User: The target is a transglycosylase from Oceanobacillus. The site poses a mixed problem: strands exposing greasy and aromatic side chains sit beside helices crowded with lysine and arginine. What must a small helical binder do there? These are the sequences.
Target: MQVTCNDCFCEFETELKKKVLKNQIHKYYFTCPDCQHEYVSYYTDAKMRRDIKRNMKKRKQHGQAKTIEESRRLLAEIKMNDKLLNKDKDALKKRMQEETLT
Starting binder: SYSIEESKKMMAIVQYNLEYLEDESIDDIGFELIEAEIRAKIPNPELAEEGIELFRRRVAELKS

In silico complex, binder last:
């Protein structure tokens, strides 16, 4: 898919790259081929990756639910966990950006 | 072409949902819920469909 660079305005095909950083942090980003600007999508740490795995197990359990009540409860838990993970994602991204601005 | 900010958001949703699938056993309903999440969170429908296609391709790669 094609995106427009914010810095040089070239259009380029995106490819998400992963880089392993210190403290088990993973960085997901893509790079403009013309100006080499990095666009970070998000970061994860080891705790977030464990929480994502646990929430995906709840998605699997939701697909196996035998009653409507169980299905609704599992979906509510999944949505709550997604909200908490989004908050953690935003907080880690903010922290990593502040550390690179020094 | 798409904006950088929309593309970042789409890529995050897709990759988040891939982190667990190494051992996959998500059924068709589980996949539909993830695809519905992509459509719900990505306002541009063309970009949402590209995200769903990317998700499906990456799942197929994990299973091969």
């Amino acid at each position: 898919m094609q995106v427009t660079c914010n810095d040089c305005f070239c259009e380029f095909e995106t490819e998400l790259k992963k880089k392993v950083l210190k403290n088990q942090i993973h960085k997901y980003y893509f790079t403009c081929p013309d100006c080499q600007h990095e666009y970070v999508s998000y970061y994860t740490d080891a705790k977030m990756r464990r929480d994502i795995k646990r929430n995906m197990k709840k998605r699997k359990q939701h697909g196996q639910a035998k009653t409507i009540e169980e299905s609704r409860r599992l979906l509510a838990e999944i949505k709550m966990n997604d909200k908490l993970l989004n908050k953690d994602k935003d907080a880690l991204k903010k922290r990593m950006q502040e550390e690179t601005l020094t | 072409s798409y904006s950088i900010e929309e593309s970042k958001k789409m890529m995050a949703i897709v990759q988040y949902n891939l982190e667990y699938l190494e051992d996959e056993s998500i059924d068709d309903i589980g996949f539909e819920l993830i695809e519905a999440e992509i459509r719900a969170k990505i306002p541009n429908p063309e970009l949402a469909e590209e995200g769903i296609e990317l998700f499906r391709r990456r799942v197929a790669e994990l299973k091969s």

Advisor: It has to bury nonpolar side chains against the strands, around target V3, F30, Y39 and Y42, without bringing more positive charge to the helices, around target R49, K53, R59 and K60. The starting binder lays I4, K8 and Q15 on the strands and Y16, Y20 and E37 on the helices. Nothing here was measured in a laboratory; structures and binding outcomes alike are computed predictions.

User: Start with Q15 and E19. Q15 packs on target L16, Y28 and Y42, and E19 hydrogen-bonds to target Y28. Would the Q15N/E19R variant bind the target better or worse than the baseline?

Advisor: Far worse, by prediction. Neither N15 nor R19 can be placed with confidence, so the old contacts can't be counted on. N15 is shorter than glutamine, and R19 puts a positive charge where an acid faced a lysine-rich target. That reversal is a plausible cause, but the two edits aren't separated. The baseline remains the starting design.

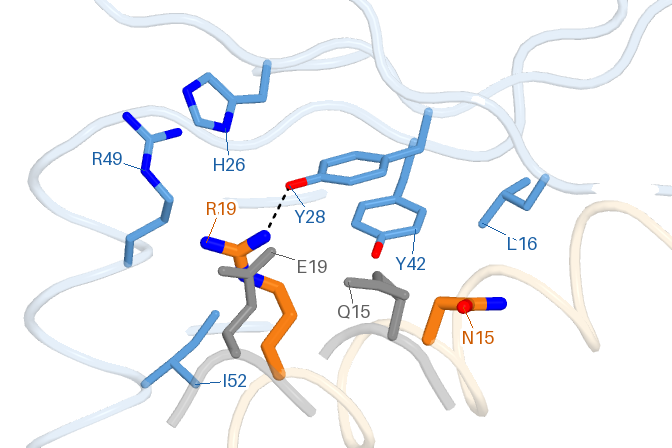
Close-up of Q15N/E19R, with the old side chains in gray, the new ones in orange and target residues L16, H26, Y28, Y42, R49 and I52 in blue. These views use one predicted model apiece and draw its polar contacts as dashes; the text goes by what most predictions agree on, which may be fewer bonds.

User: Now the first helix. S7 makes little contact, while A12 packs on target Y42 and its backbone hydrogen-bonds to target S41. Is the S7F/A12D variant a weaker or stronger partner for the target?

Advisor: Apparently neither; it is predicted to bind about as well as the baseline. F7 gains packing on target M1, V3, T14, E15 and F30. D12 still packs on Y42 and hydrogen-bonds to S41. Against that, the backbone of K8 loses its own hydrogen bond to S41, and I4 loses target F12. The gains and losses may roughly cancel. Neither edit is kept.

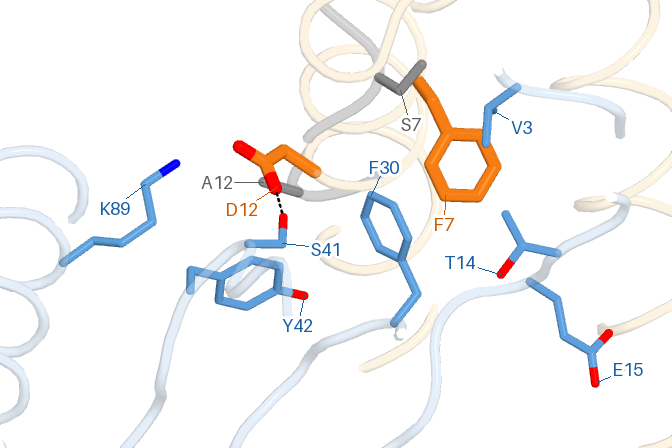
Close-up of S7F/A12D with target residues V3, T14, E15, F30, S41, Y42 and K89.

User: What about removing the side chain at position 12 altogether? How would A12G change the binder's engagement with the target?

Advisor: It strengthens the predicted engagement. G12 gives up the packing on target Y42 but keeps its backbone hydrogen bond to S41. Elsewhere, M11 now packs on target M1, I26 packs on target R59, and D27 hydrogen-bonds to target H62. Less bulk at this point may let the binder settle better, though that is only an inference from size. A12G is carried forward into the baseline.

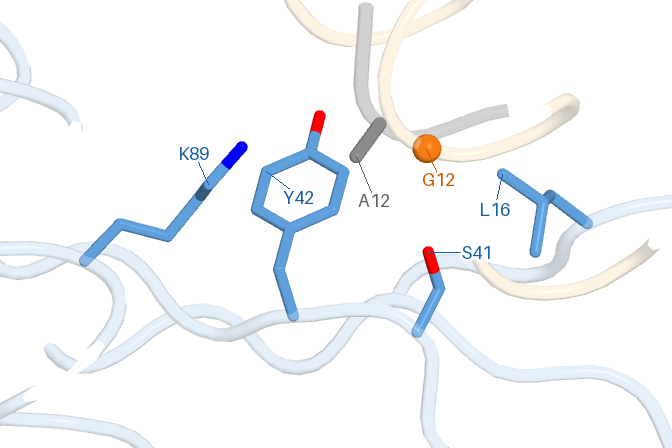
Close-up of A12G with target residues L16, S41, Y42 and K89.

User: I4 reaches target V3, T4, C5, N6, F12, F30 and Y39. Leucine is just as greasy. Does I4L compromise recognition of the target?

Advisor: Yes, the prediction is that recognition is compromised. L4 keeps only target C5 and Y39 and loses the other five. The backbone hydrogen bonds from Y2 to target T4 and from G12 to target S41 disappear as well. Since the two side chains are equally nonpolar, the difference is probably one of shape: isoleucine seems to fill this spot better. I4 stays.

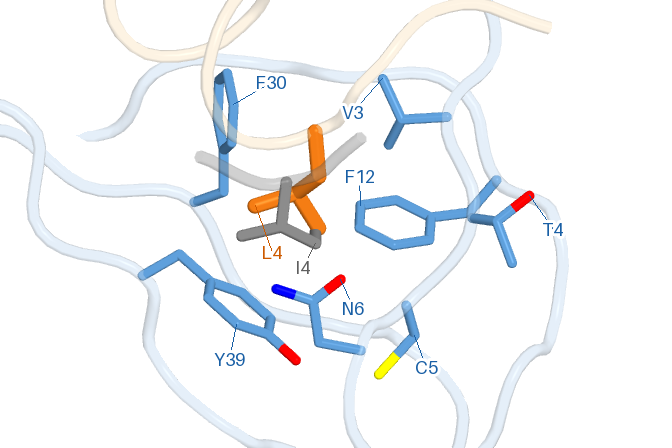
Close-up of I4L with target residues V3, T4, C5, N6, F12, F30 and Y39.

User: Back to the acids. E19 hydrogen-bonds to target Y28, and E24 packs on target M56 and K57. Describe how the E19K/E24K variant binds compared with the baseline.

Advisor: It is predicted to bind much more weakly. Neither new lysine settles into a confident position, so both sets of contacts are in doubt. Two negative charges have become positive near a target surface that is already strongly positive, and repulsion is a reasonable guess at the cause. The pair doesn't show which edit matters more. Both glutamates stay.

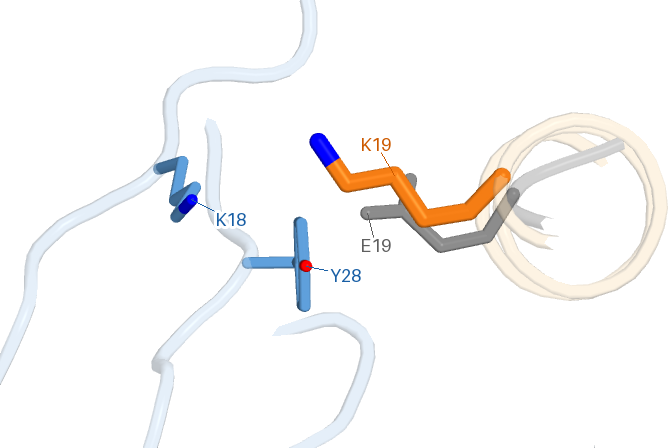
Close-up of E19K with target residues K18 and Y28.

User: Y2 packs on target M1, and its backbone pairs with target Q2 and T4. Would the Y2L/E19D variant bind better or worse than the baseline?

Advisor: Far worse, according to the prediction. L2 still packs on target M1 and keeps the backbone bond to Q2, but loses the one to T4. D19 keeps the hydrogen bond to target Y28. Losing the aromatic ring at position 2 may be what hurts, but this variant alone can't assign the blame. The baseline is unchanged.

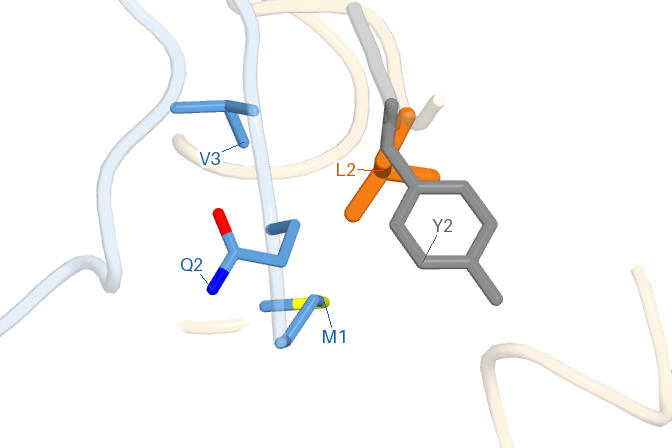
Close-up of Y2L with target residues M1, Q2 and V3.

User: K8 lies on target F30, Y39 and V40, with its charge near target K93. Is the K8E variant a weaker or stronger partner?

Advisor: Weaker, it is predicted, even though the contacts look improved. E8 keeps the packing and the backbone hydrogen bond to target S41, and swaps a like-charge clash with K93 for a salt bridge. The contacts therefore don't explain the loss. One possibility is that a charged group is a poor match for the greasy surface beneath it, whatever its sign. K8 stays for now.

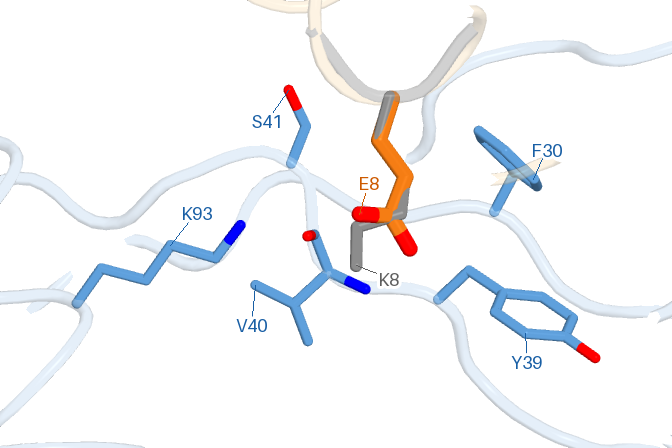
Close-up of K8E with target residues F30, Y39, V40, S41 and K93.

User: Then try no charge at all there, plus a change at G30, which hardly meets the target. How would K8L/G30A change engagement?

Advisor: Engagement is predicted to strengthen. L8 packs on target F30, Y39, V40 and S41, keeps its backbone hydrogen bond to S41, and no longer sets a positive charge near K93. A30 makes only slight contact, near target H62. M11 also gains target E15 and F30, while G12 loses its backbone bond to S41. A nonpolar side chain suits this nonpolar patch, which probably helps, though G30A can't be ruled out as a contributor. Both edits join the baseline.

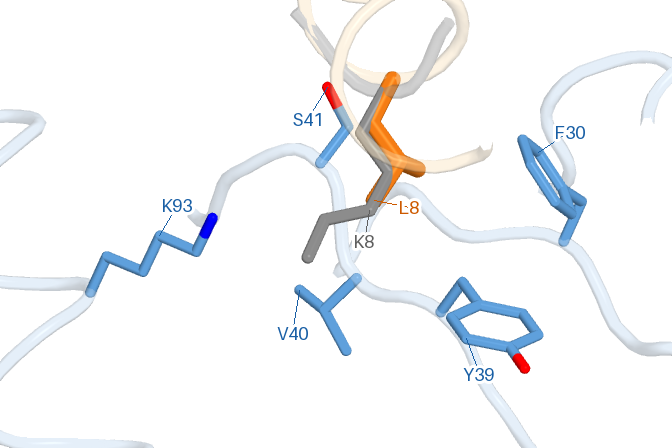
Close-up of K8L with target residues F30, Y39, V40, S41 and K93.

User: Y16 packs on target I52 and L85, and its backbone hydrogen-bonds to target Y42. Does Y16N compromise recognition?

Advisor: Yes, recognition is predicted to suffer. N16 keeps the backbone bond to Y42 and gains a hydrogen bond to target K89, but the packing on I52 and L85 is gone. The small polar side chain likely can't replace the broad contact of the tyrosine ring, and one new polar bond doesn't appear to make up for it. Y16 stays.

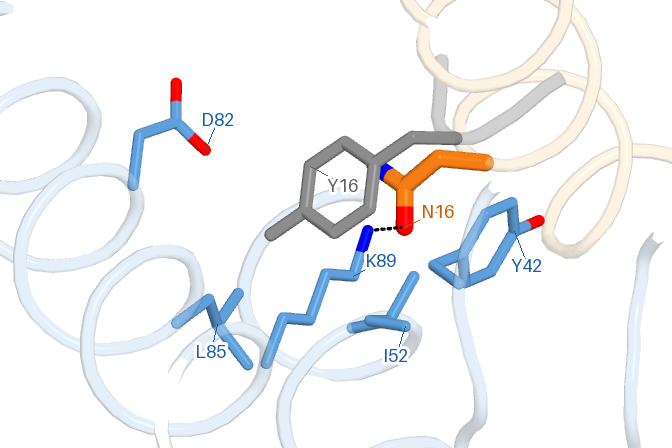
Close-up of Y16N with target residues Y42, I52, D82, L85 and K89.

User: Return to position 2, this time with a different ring. Describe how the Y2H variant binds compared with the baseline.

Advisor: It is predicted to bind about as well. H2 still packs on target M1 and keeps both backbone hydrogen bonds, to Q2 and T4. Histidine is smaller than tyrosine but also aromatic, which may be why it is tolerated. With no predicted gain, Y2 stays in the baseline.

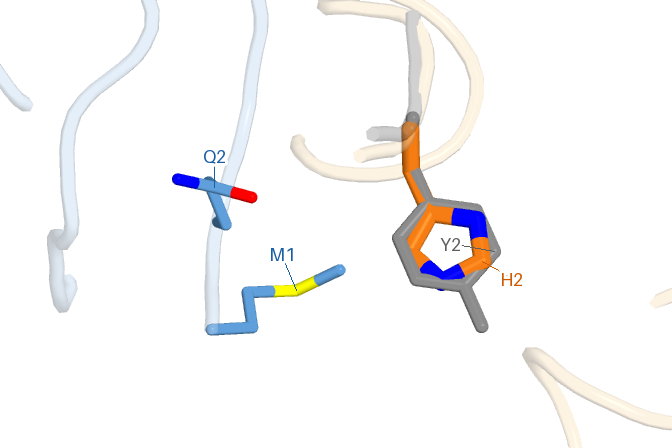
Close-up of Y2H with target residues M1 and Q2.

User: D23 has no steady contact with the target. Would the D23E variant bind better or worse?

Advisor: Better, by prediction, though E23 makes no steady contact either. The changes are at its neighbors: Y16 gains a hydrogen bond to target D82 and D28 packs on target K60, while E19 loses a hydrogen bond to target Y42 and Q15 loses target L16. The negative charge is preserved, but the contacts don't clearly explain the improvement. D23E is carried forward.

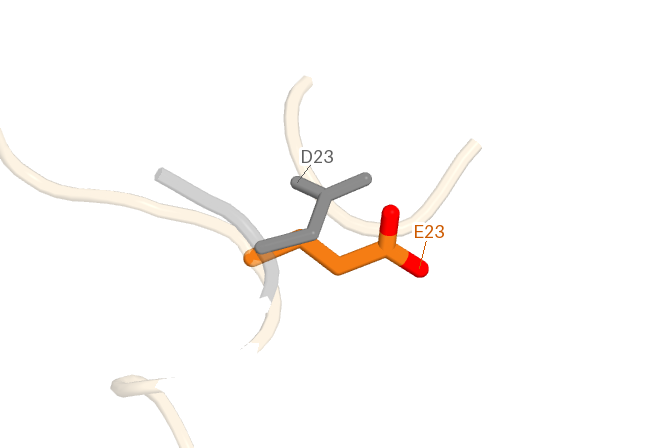
Close-up of D23E, where no target residue is close enough to be drawn.

User: L21 packs on target M56 and I29 on target R59. Is the L21F/I29L variant a weaker or stronger partner?

Advisor: Much weaker, it is predicted. F21 still packs on M56, but L29 moves from R59 to target G63. Nearby, Y16 loses its hydrogen bond to D82 and its packing on L85, and Y20 loses target K53. The larger ring at 21 may disturb these neighbors, but the change at 29 could equally be involved. Neither edit is kept.

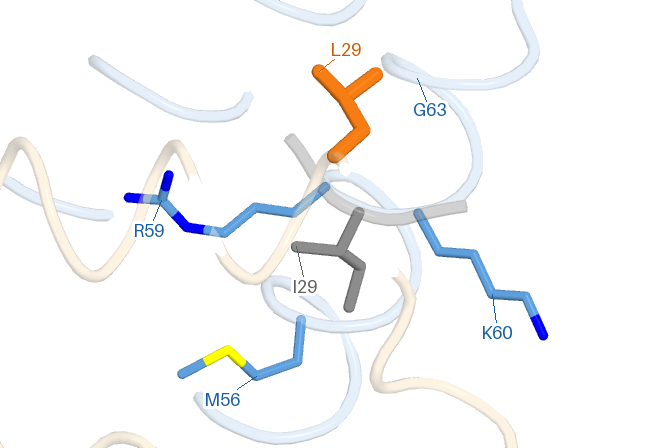
Close-up of I29L with target residues M56, R59, K60 and G63.

User: M10 packs on target M1. D28 packs on target K60 and Q64 and hydrogen-bonds to Q64. How would M10I/D28G change engagement?

Advisor: The prediction is a large loss of engagement. I10 still packs on M1, whereas G28 has no side chain with which to hold K60 or bond to Q64. S25 also loses its packing on K60. Losing an acid beside a lysine is the likelier problem, given that position 10 keeps its contact, but the edits were not separated. The baseline stands.

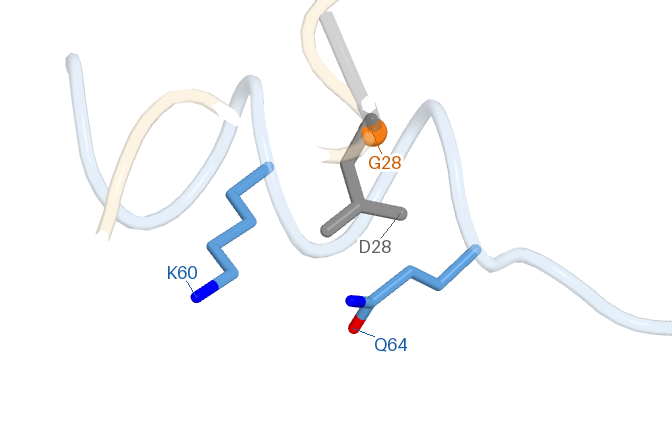
Close-up of D28G with target residues K60 and Q64.

User: Consider L21F again, now with a slightly larger residue at S7. Does S7T/L21F compromise recognition?

Advisor: Yes, recognition is predicted to be weaker. T7 gains packing on target V3, but F21 loses its steady contact with M56. Y16 again loses D82 and L85, and Y20 again loses K53. Two variants carrying L21F now share this pattern, which makes the bulkier ring a suspect without isolating it. L21 and S7 stay.

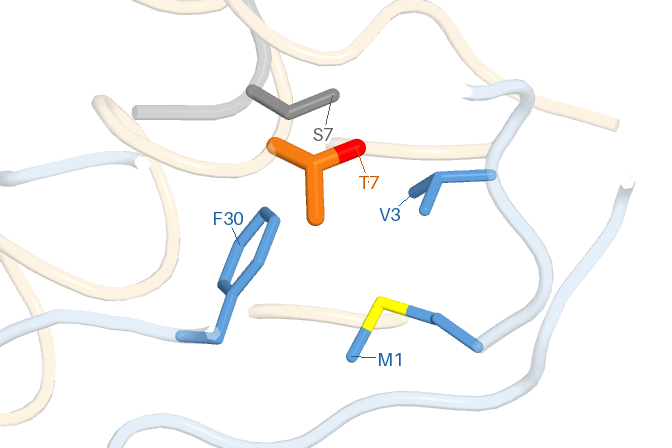
Close-up of S7T with target residues M1, V3 and F30.

User: L8 covers target F30, Y39, V40 and S41, and M11 packs on target M1, T14, E15, L16 and F30. Describe how the L8G/M11L variant binds.

Advisor: Far more weakly than the baseline, by prediction. G8 keeps only its backbone hydrogen bond to S41, so all the side-chain packing at that position vanishes. L11 keeps M1, L16 and F30 but loses T14 and E15. The bare patch under position 8 is probably costly, though M11L may add to the damage. Both original residues stay.

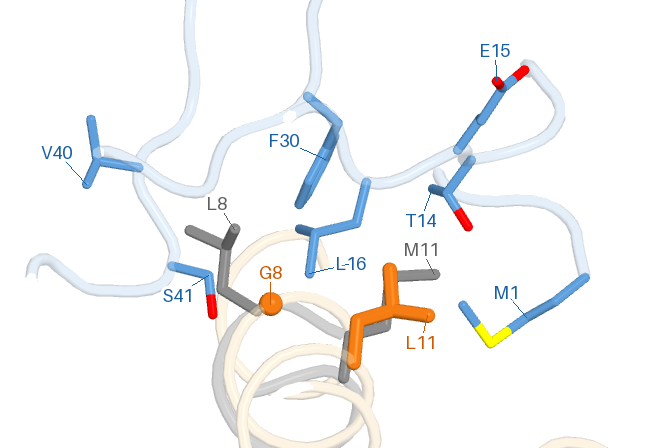
Close-up of L8G/M11L with target residues M1, T14, E15, L16, F30, V40 and S41.

User: Now E19D by itself. Would this variant bind better or worse?

Advisor: Neither; the prediction is about the same. D19 loses the hydrogen bond to target Y28 and only brushes its surroundings, and the backbone of Y16 loses its bond to Y42. Keeping the negative charge may matter more here than that one hydrogen bond. The result also shifts suspicion for the Y2L/E19D loss toward Y2L, with the caution that the baseline has changed since. E19 stays.

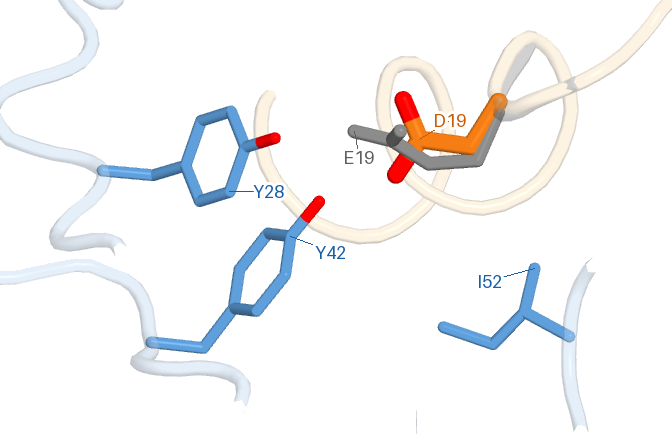
Close-up of E19D with target residues Y28, Y42 and I52.

User: Last, Y20, which packs on target R49, I52 and K53. Is the Y20K variant a weaker or stronger partner?

Advisor: Much weaker, it is predicted, and here a single edit is responsible. K20 packs on target I52 and M56 but loses R49 and K53, and its charge sits close to target R59. Y16 loses D82 and L85 too, and L21 loses M56. Replacing an uncharged ring with a positive chain among arginines and lysines probably invites repulsion. Y20 stays.

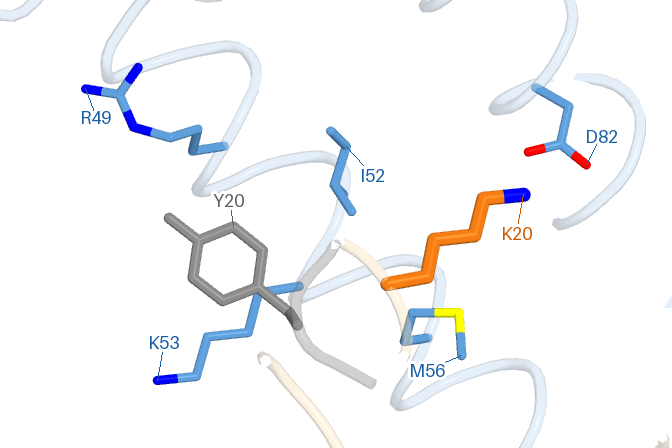
Close-up of Y20K with target residues R49, I52, K53, M56 and D82.

User: Which design comes out best, then?

Advisor: The baseline carrying K8L/A12G/D23E/G30A, which is predicted to bind far better than the starting binder.
Best design: SYSIEESLKMMGIVQYNLEYLEEESIDDIAFELIEAEIRAKIPNPELAEEGIELFRRRVAELKS

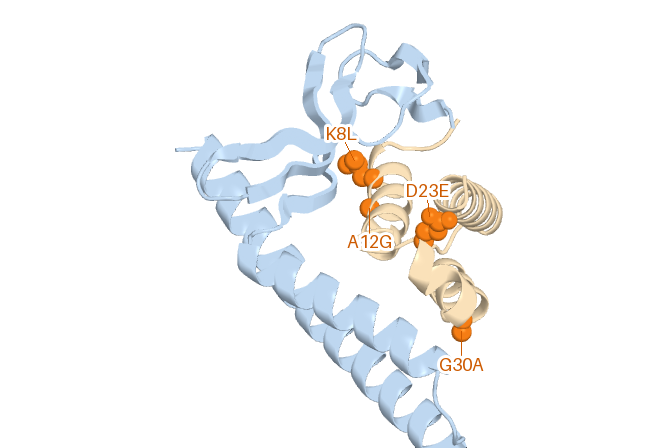
The whole complex, with the target in pale blue, the binder in pale orange and the side chains that differ from the start as orange spheres.

User: What does this target want from a binder?

Advisor: On the strands, the predictions favor isoleucine at 4, reaching from target V3 to Y39, and an uncharged, greasy residue at 8 over target F30, Y39 and V40. Glutamate at 8 is predicted to be worse despite its salt bridge, and glycine fares badly in a paired variant. Position 12 favors glycine over alanine. Position 2 accepts tyrosine or histidine; leucine is doubtful, having been tried only alongside E19D.

On the helices, they favor aromatic rings at 16 and 20, where tyrosines cover target I52 and its neighbors. Asparagine at 16 and lysine at 20 are both predicted to cost binding. Position 19 favors an acid, glutamate or aspartate, while every variant with a positive charge there does far worse, always with a second edit present. D28, beside target K60 and Q64, looks worth keeping, and phenylalanine at 21 looks risky, but neither was tested alone. The gain from D23E is a reminder that a residue without direct contact can still matter, for reasons the contacts don't show.

In short, the predictions favor greasy side chains on the strands, tyrosines and acids toward the lysine-rich helices, and no added positive charge near them.